Mutating an antibody Fv against ferrous iron transport protein A

The starting design was an antibody Fv set against one face of ferrous iron transport protein A from Bacillota. HC and LC mark its heavy and light chains, numbered sequentially along each chain rather than by an antibody convention. All structures and binding effects here are model predictions, and experiments might show something different.

Target sequence: MTLDLIKRGQCFKINRIDNETVRSQAIRFGIAEGEWLTCEEVVPAGPIVIRKNRQQIAMGRQLAKEISISLN

Starting design: VH: QVQLVQSGAEVKKPGASVKVSCKASGYDFIFDYIHWVRQAPGQGLEWMGETLVIPGDTTYNEKFKGKATMTRDTSTSTAYMELSSLRSEDTAVYYCTISKNPDLPLAYWGQGTLVTVSS VL: DIVMTQTPLSLSVTPGQPASISCRSSQSLVDILGRNRLEWYLQKPGQSPKLLIYKASNRASGVPDRFSGSGSGTDFTLKISRVEAEDVGVYYCFQNYQDPPTFGQGTKLEIK

Predicted starting complex, target first:
Amino acid sequence: MTLDLIKRGQCFKINRIDNETVRSQAIRFGIAEGEWLTCEEVVPAGPIVIRKNRQQIAMGRQLAKEISISLN
Amino acid sequence: QVQLVQSGAEVKKPGASVKVSCKASGYDFIFDYIHWVRQAPGQGLEWMGETLVIPGDTTYNEKFKGKATMTRDTSTSTAYMELSSLRSEDTAVYYCTISKNPDLPLAYWGQGTLVTVSS
Amino acid sequence: DIVMTQTPLSLSVTPGQPASISCRSSQSLVDILGRNRLEWYLQKPGQSPKLLIYKASNRASGVPDRFSGSGSGTDFTLKISRVEAEDVGVYYCFQNYQDPPTFGQGTKLEIK
């Protein structure tokens, strides 16, 4: 599934990112393939807020649609 | 109905190790952060670290890196904290506590485990 | 690390009188969603800590309404409108904003 479909409270893993542009944008956010993260909030018609420990990362839905994830 | 039950008090000599357990019941263990908090006699609370139950990754307070090792066993709903190379200053009550979501507080606490290190 | 400074460190209160505890953080605790990542805990004698307040002003389930939290940014206050004997213990503020999360040094509340 893609990251734009994540729900509040779910843990997920970033799958391999084959698109070079998407991978570059993910790296800019400090996100790497194989990382486990948690969804803190899904802002209605807005960003997806994910957590790496206590670091909050706000990601737009356009980019989130390009990122493949695995759930537990 | 959520309960966190910790292992009993321990008395250890300097240089030994101790492993404290924290068993969760009445609760779906696999979606949480498990934290460890210490309280030395007559002192305040210190956050030691947290484990994200899935996949089991741990973030340590820098102060306790190399001293504490935090793990969990999802099949038994049990978290563990091992303290190595014990010294007298490691004498404290150690609490486990759980937060449900990343933005939610420490809502459920174990009863605490007293670890006493004396020669 | 974010330093959490509580004042006073100790107070004695006549039953039925109000009490106020201050917590100051070395940095703002406002997150990217505008929420104050500040919590209050009470540790009664011989017991584990218990949650009172989260996100600066929200009472936890089962906490009496005589407890209230306020403040924003770096300055936070816990108020007890009428102190009761069961309120005795040590009160801690806690920031859940930045690693490592940190407690204040605690405020001991006693009954006169």

The interface was rich in charge. The target's Arg54, on a loop, formed salt bridges with HC Glu50 and LC Asp99, hydrogen-bonded to LC Asn96 and lay against LC Pro101. Its Glu40, on a strand, paired with LC Arg35 and LC Arg37, while its Arg8 paired with HC Asp103. LC Ile32 and LC Leu33 covered the strand surface around the target's Val49, and CDR-H2 rested on the target's Cys11, Trp36, Asn53 and Asn72.

1. HC p.Asp103Glu, in CDR-H3, sharply decreased predicted affinity. The aspartate had bridged to the target's Arg8 while lying against its Glu40, and the variant could not be placed reliably. Glutamate keeps the charge but reaches further, so side-chain length may matter between these oppositely charged neighbours.

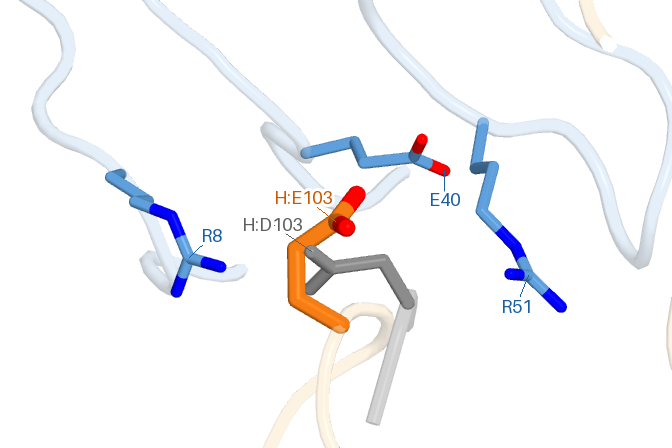
HC p.Asp103Glu laid onto the earlier design's pose near target Arg8, Glu40 and Arg51, with the old side chain gray, the new one orange and target residues blue. These views use one predicted model apiece and draw its polar contacts as dashes; the text follows the consensus of the predictions, so the two can differ.

2. With LC p.Asp31Tyr, in CDR-L1, predicted binding was much weaker. The aspartate had touched and hydrogen-bonded to the target's Gln56, though it sat close to the like charge of Glu40. No dependable pose emerged with tyrosine. Any relief from repulsion was perhaps outweighed by putting a large ring in a small polar site.

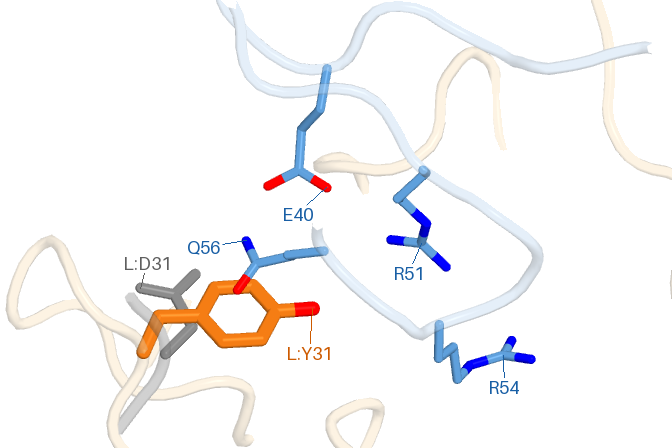
LC p.Asp31Tyr laid onto the earlier design's pose, with target Glu40, Arg51, Arg54 and Gln56.

3. Together, HC p.His35Leu and LC p.Pro101Ser were expected to hurt binding badly. The histidine in CDR-H1 had grazed the target's Arg54, and the proline in CDR-L3 had pressed against it. The variant's placement was uncertain. Both mutations altered the surroundings of that arginine, and their effects could not be separated.

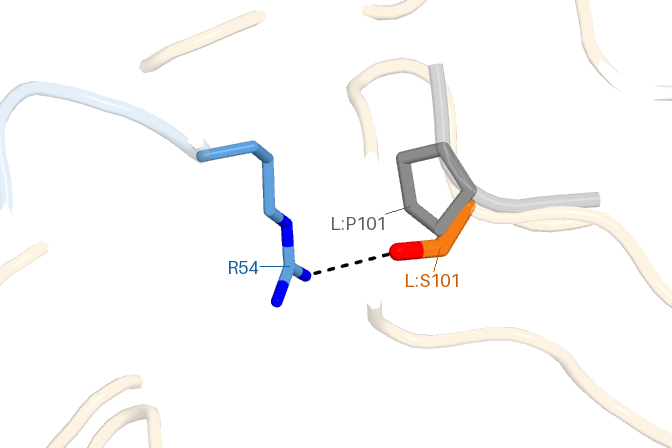
LC p.Pro101Ser with target Arg54.

4. HC p.Pro102Gly, in CDR-H3, increased predicted affinity and was carried forward. Proline had contacted the target's Thr38, Glu40 and Arg51, with a backbone hydrogen bond to Arg51. Glycine kept only that bond, and HC Leu104 now met Arg51. HC Tyr33 lost its bond to Thr38, and HC Asp103 no longer lay against Glu40. A more flexible loop may have settled better, easing the contact between those acids.

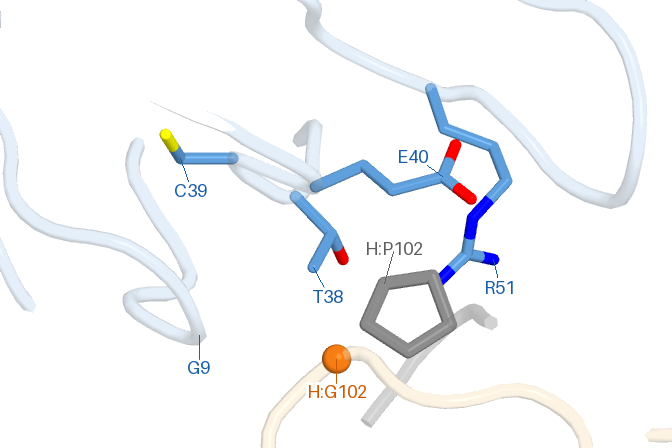
HC p.Pro102Gly with target Gly9, Thr38, Cys39, Glu40 and Arg51.

5. Predicted affinity fell steeply with LC p.Asp31Asn and LC p.Arg35Lys, both in CDR-L1. The aspartate had bonded to the target's Gln56 and the arginine had bridged to its Glu40, but the variant had no trustworthy pose. Asparagine keeps the shape and lysine the charge, so this loop may depend on finer hydrogen-bond geometry. Neither mutation was tested alone.

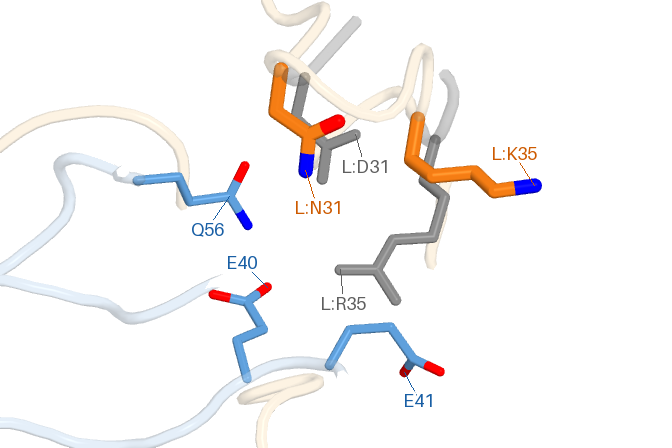
LC p.Asp31Asn and LC p.Arg35Lys with target Glu40, Glu41 and Gln56.

6. HC p.Phe31His, in CDR-H1, made predicted binding stronger and joined the glycine in the best design so far. Phenylalanine had touched the target's Asn72. Histidine reached both Asn72 and Cys11, although HC Thr59 lost its close fit against Asn53. A smaller, polar ring plausibly suited this partly polar patch better.

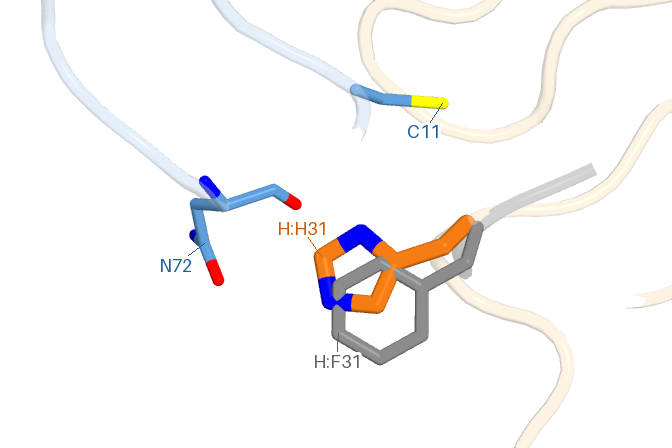
HC p.Phe31His with target Cys11 and Asn72.

7. LC p.Gln98Gly, in CDR-L3, left predicted affinity about the same and was not kept. Either residue only brushed the target's Arg54, and a new hydrogen bond from LC Asp99 to that arginine's backbone brought no clear benefit. The glutamine side chain seemed to contribute little.

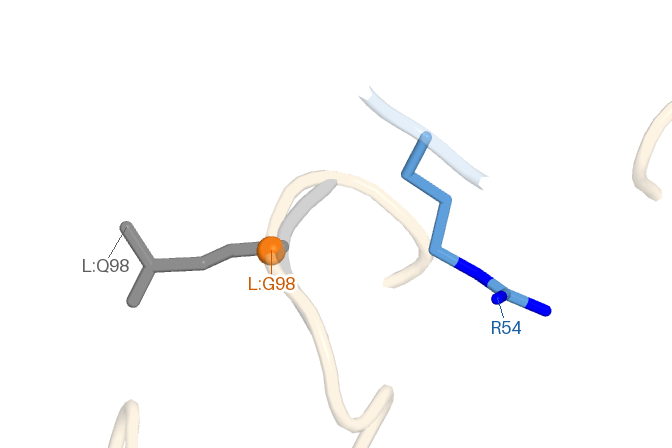
LC p.Gln98Gly with target Arg54.

8. HC p.Gly102Glu was expected to hurt binding. Glutamate lay against the target's Arg51 but formed no salt bridge and lost glycine's backbone hydrogen bond. LC Ile32 also lost touch with the target's Ala58. The backbone bond appeared to be worth more than added side-chain contact.

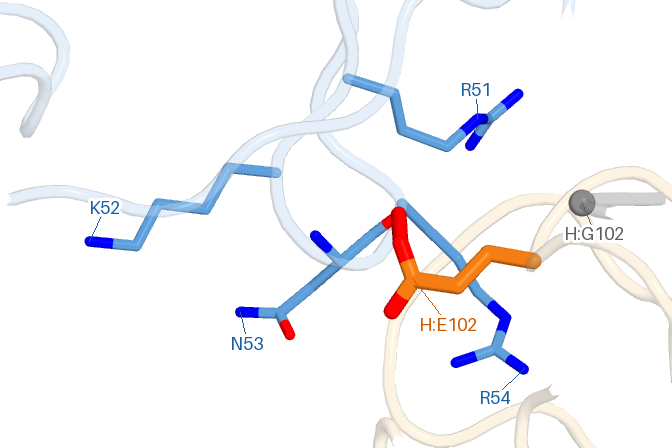
HC p.Gly102Glu, with the old binder laid onto the new pose, near target Arg51, Lys52, Asn53 and Arg54.

9. Predicted binding was weaker with HC p.Asp57Pro, in CDR-H2. Neither residue made steady contact with the target, so the effect was probably indirect, with proline reshaping the loop. HC Ile54 took over from HC His31 at the target's Asn72, while HC Tyr33 and HC Glu50 lost the hydrogen bonds they had been making to its Asn53.

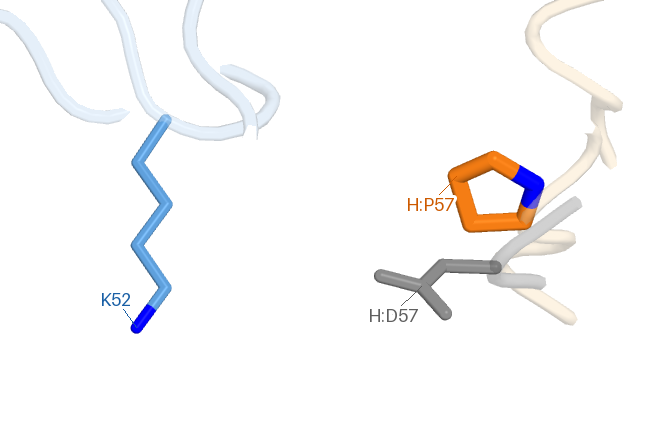
HC p.Asp57Pro with target Lys52.

10. Combining HC p.Gly102Glu with HC p.Leu104Glu greatly decreased predicted affinity. This time HC Glu102 did bridge to the target's Arg51, and it bonded to Asn53 and Arg54 as well. But HC Glu104 made no lasting contact where leucine had covered Arg51, and HC Tyr33 and HC Glu50 again let go of Asn53. The drop exceeded that in trial 8, suggesting that replacing the leucine added a cost the new salt bridge could not repay.

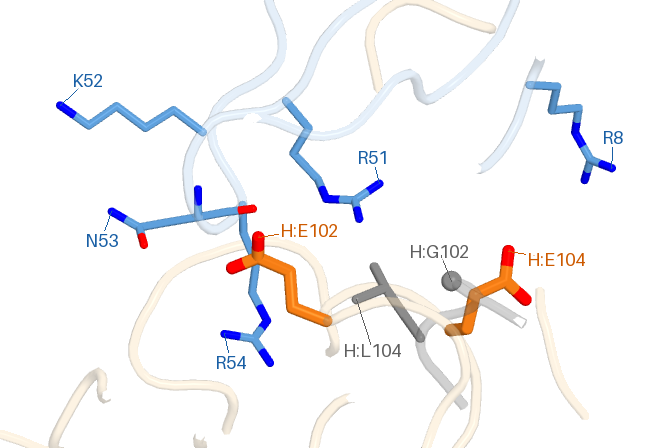
HC p.Gly102Glu and HC p.Leu104Glu, with the old binder laid onto the new pose, near target Arg8, Arg51, Lys52, Asn53 and Arg54.

11. HC p.Glu50Leu, in CDR-H2, was expected to hurt binding severely. Glutamate had formed a salt bridge with the target's Arg54 and a hydrogen bond with its Asn53. Leucine can make neither, and no convincing pose was found. The arginine probably needed this countercharge.

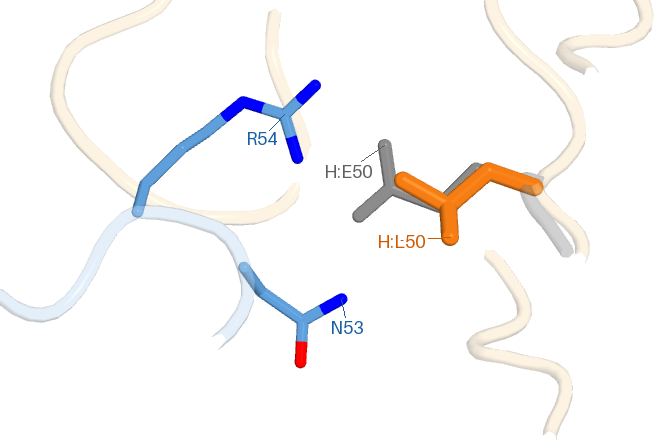
HC p.Glu50Leu laid onto the earlier design's pose, with target Asn53 and Arg54.

12. LC p.Leu33Tyr, in CDR-L1, made predicted binding far weaker. Leucine had nestled against the target's Glu41 and Val49, whereas the tyrosine variant could not be positioned with confidence. A long, rigid ring with a polar tip may not have fitted this strand surface.

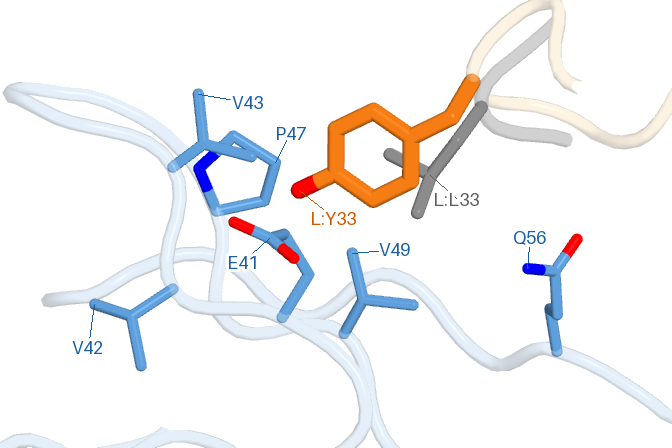
LC p.Leu33Tyr with target Glu41, Val42, Val43, Pro47, Val49 and Gln56.

13. Predicted affinity decreased with HC p.Leu104Asp, in CDR-H3. Leucine's contact with the target's Arg51 gave way to a faint one with Arg8. HC Asn101 gained contact with the target's Gly9, but HC Asp103 sat near the like charge of Glu40 and HC His31 left Asn72. As in trial 10, an acid here failed to pair with Arg51, which seemed better served by a nonpolar neighbour.

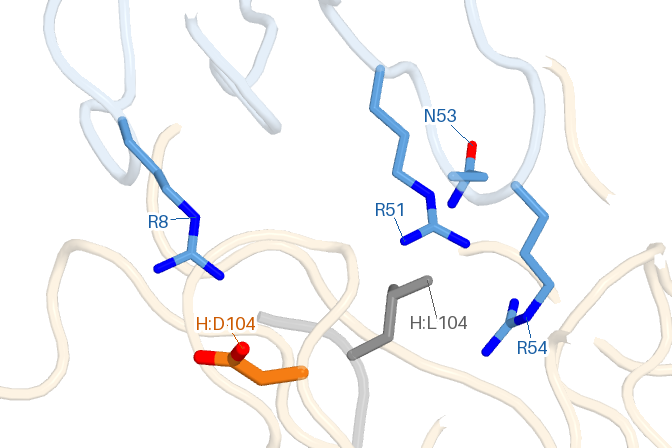
HC p.Leu104Asp with target Arg8, Arg51, Asn53 and Arg54.

14. With LC p.Tyr97Phe, in CDR-L3, predicted binding was essentially unchanged, and tyrosine was retained. Both rings were at the fringe of the target's Arg54, so the hydroxyl appeared dispensable. New contacts from HC Ile30 and HC Ile54 to the target's Asn72 made no evident difference.

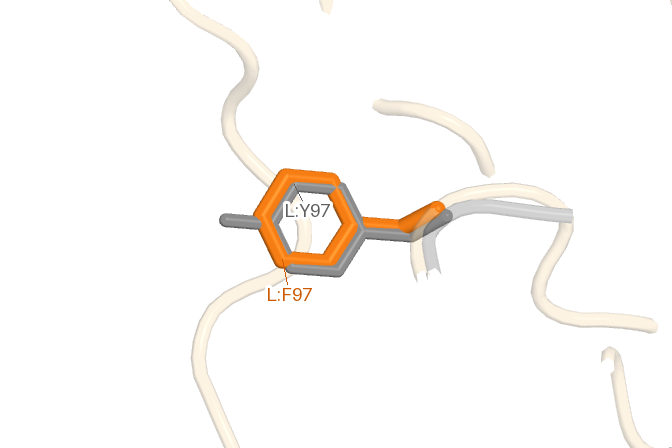
LC p.Tyr97Phe, with no target residue close enough to be drawn.

15. HC p.Asn101Thr with LC p.Asp99Trp caused a large decrease in predicted affinity. The asparagine in CDR-H3 had only skimmed the target's Gly9, while the aspartate in CDR-L3 had bridged to its Arg54. The variant's pose was unreliable. Trading that countercharge for a bulky ring was the likelier cause, though neither mutation was isolated.

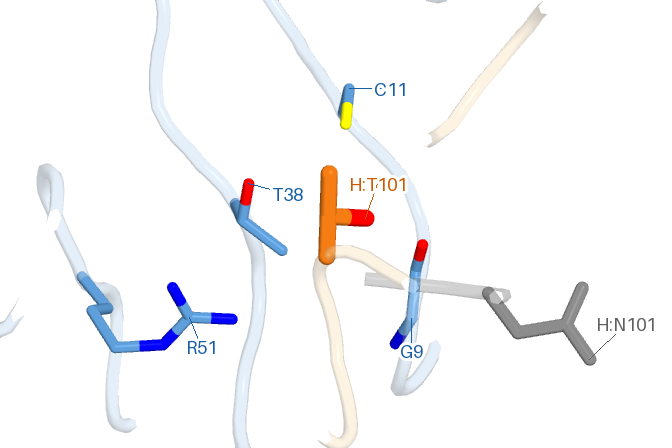
HC p.Asn101Thr laid onto the earlier design's pose, with target Gly9, Cys11, Thr38 and Arg51.

16. Predicted binding was much weaker with HC p.Tyr33Thr and LC p.Asn96Arg. In CDR-H1, threonine lost tyrosine's hydrogen bond to the backbone of the target's Asn53. In CDR-L3, a hydrogen bond to the target's Arg54 was replaced by a nearby positive charge, and LC Pro101 lost its contact there too. Repulsion between the arginines was a plausible cause, but the threonine may have shared in the loss.

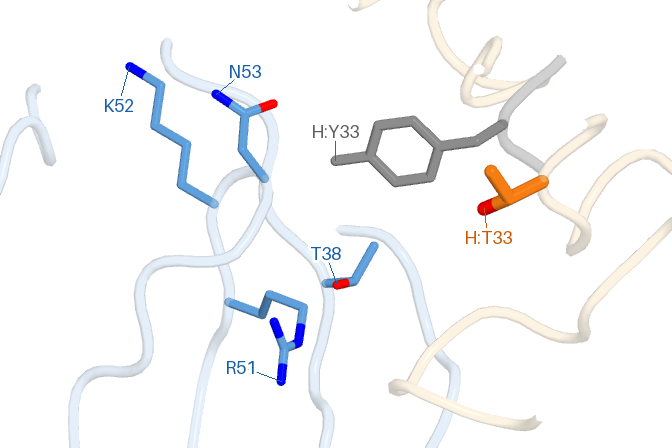
HC p.Tyr33Thr with target Thr38, Arg51, Lys52 and Asn53.

17. HC p.Tyr33Leu with LC p.Arg37Lys was expected to help binding, and both were carried forward. Leucine gave up the bond to the target's Asn53 and only grazed Arg51, so that bond was apparently not essential. In CDR-L1, lysine preserved the salt bridge to the target's Glu40. HC His31 traded Asn72 for contact with Gln10 and a hydrogen bond to the Cys11 backbone. HC Thr59 again lay against Asn53, although HC Glu50 lost its bond there. The gain may have come from this resettling, and neither mutation could be credited alone.

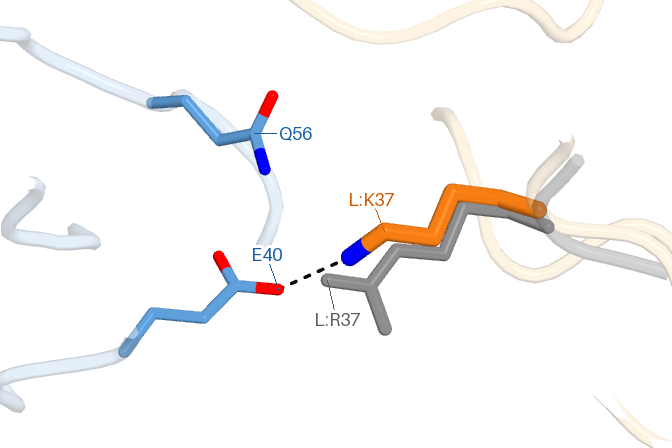
LC p.Arg37Lys with target Glu40 and Gln56.

18. HC p.Leu104Trp decreased predicted affinity. Leucine had by now been lying against both Arg51 and Arg54 of the target, whereas tryptophan met Arg8 instead. HC His31 lost its hold on Gln10 and Cys11, and HC Asp103 came near Glu40. Taken with the acids tried here, this suggested a need for moderate size as well as nonpolar character.

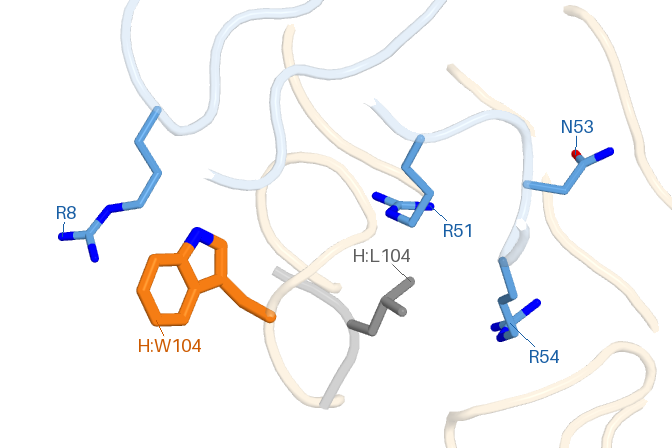
HC p.Leu104Trp with target Arg8, Arg51, Asn53 and Arg54.

The best design overall came from trial 17 and carried HC p.Phe31His, HC p.Tyr33Leu, HC p.Pro102Gly and LC p.Arg37Lys. Its predicted binding was far stronger than that of the starting design, although its modelled interface was only moderately certain.

Final design: VH: QVQLVQSGAEVKKPGASVKVSCKASGYDFIHDLIHWVRQAPGQGLEWMGETLVIPGDTTYNEKFKGKATMTRDTSTSTAYMELSSLRSEDTAVYYCTISKNGDLPLAYWGQGTLVTVSS VL: DIVMTQTPLSLSVTPGQPASISCRSSQSLVDILGRNKLEWYLQKPGQSPKLLIYKASNRASGVPDRFSGSGSGTDFTLKISRVEAEDVGVYYCFQNYQDPPTFGQGTKLEIK

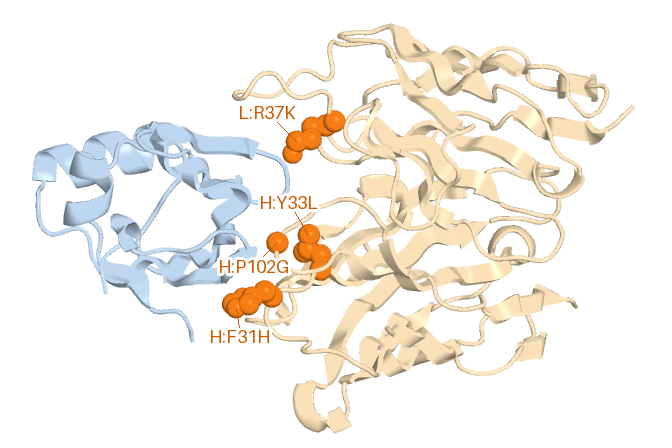
The whole final complex, with the target pale blue, the binder pale orange and the side chains that differ from the start as orange spheres.

For this target, the predictions favored keeping its charges matched. Around its Arg54, that meant acids at HC 50 and LC 99, with a neutral hydrogen-bonding residue at LC 96 and proline at LC 101. Its Glu40 was met by arginine at LC 35 and a basic residue at LC 37, and its Arg8 by a short acid at HC 103. Its Arg51 was best served by the backbone of a glycine at HC 102 and a leucine at HC 104.

Beyond those charges, the predictions favored a small polar ring at HC 31 against the target's Gln10 and Cys11, aspartate at LC 31 beside its Gln56, and compact aliphatic side chains at LC 32 and LC 33 over its Val49. LC 97 and LC 98 tolerated the changes tried. The things to avoid were large aromatic rings at LC 31, LC 33 or HC 104, acids at HC 102 or HC 104, proline at HC 57, and probably any added positive charge beside the target's Arg54.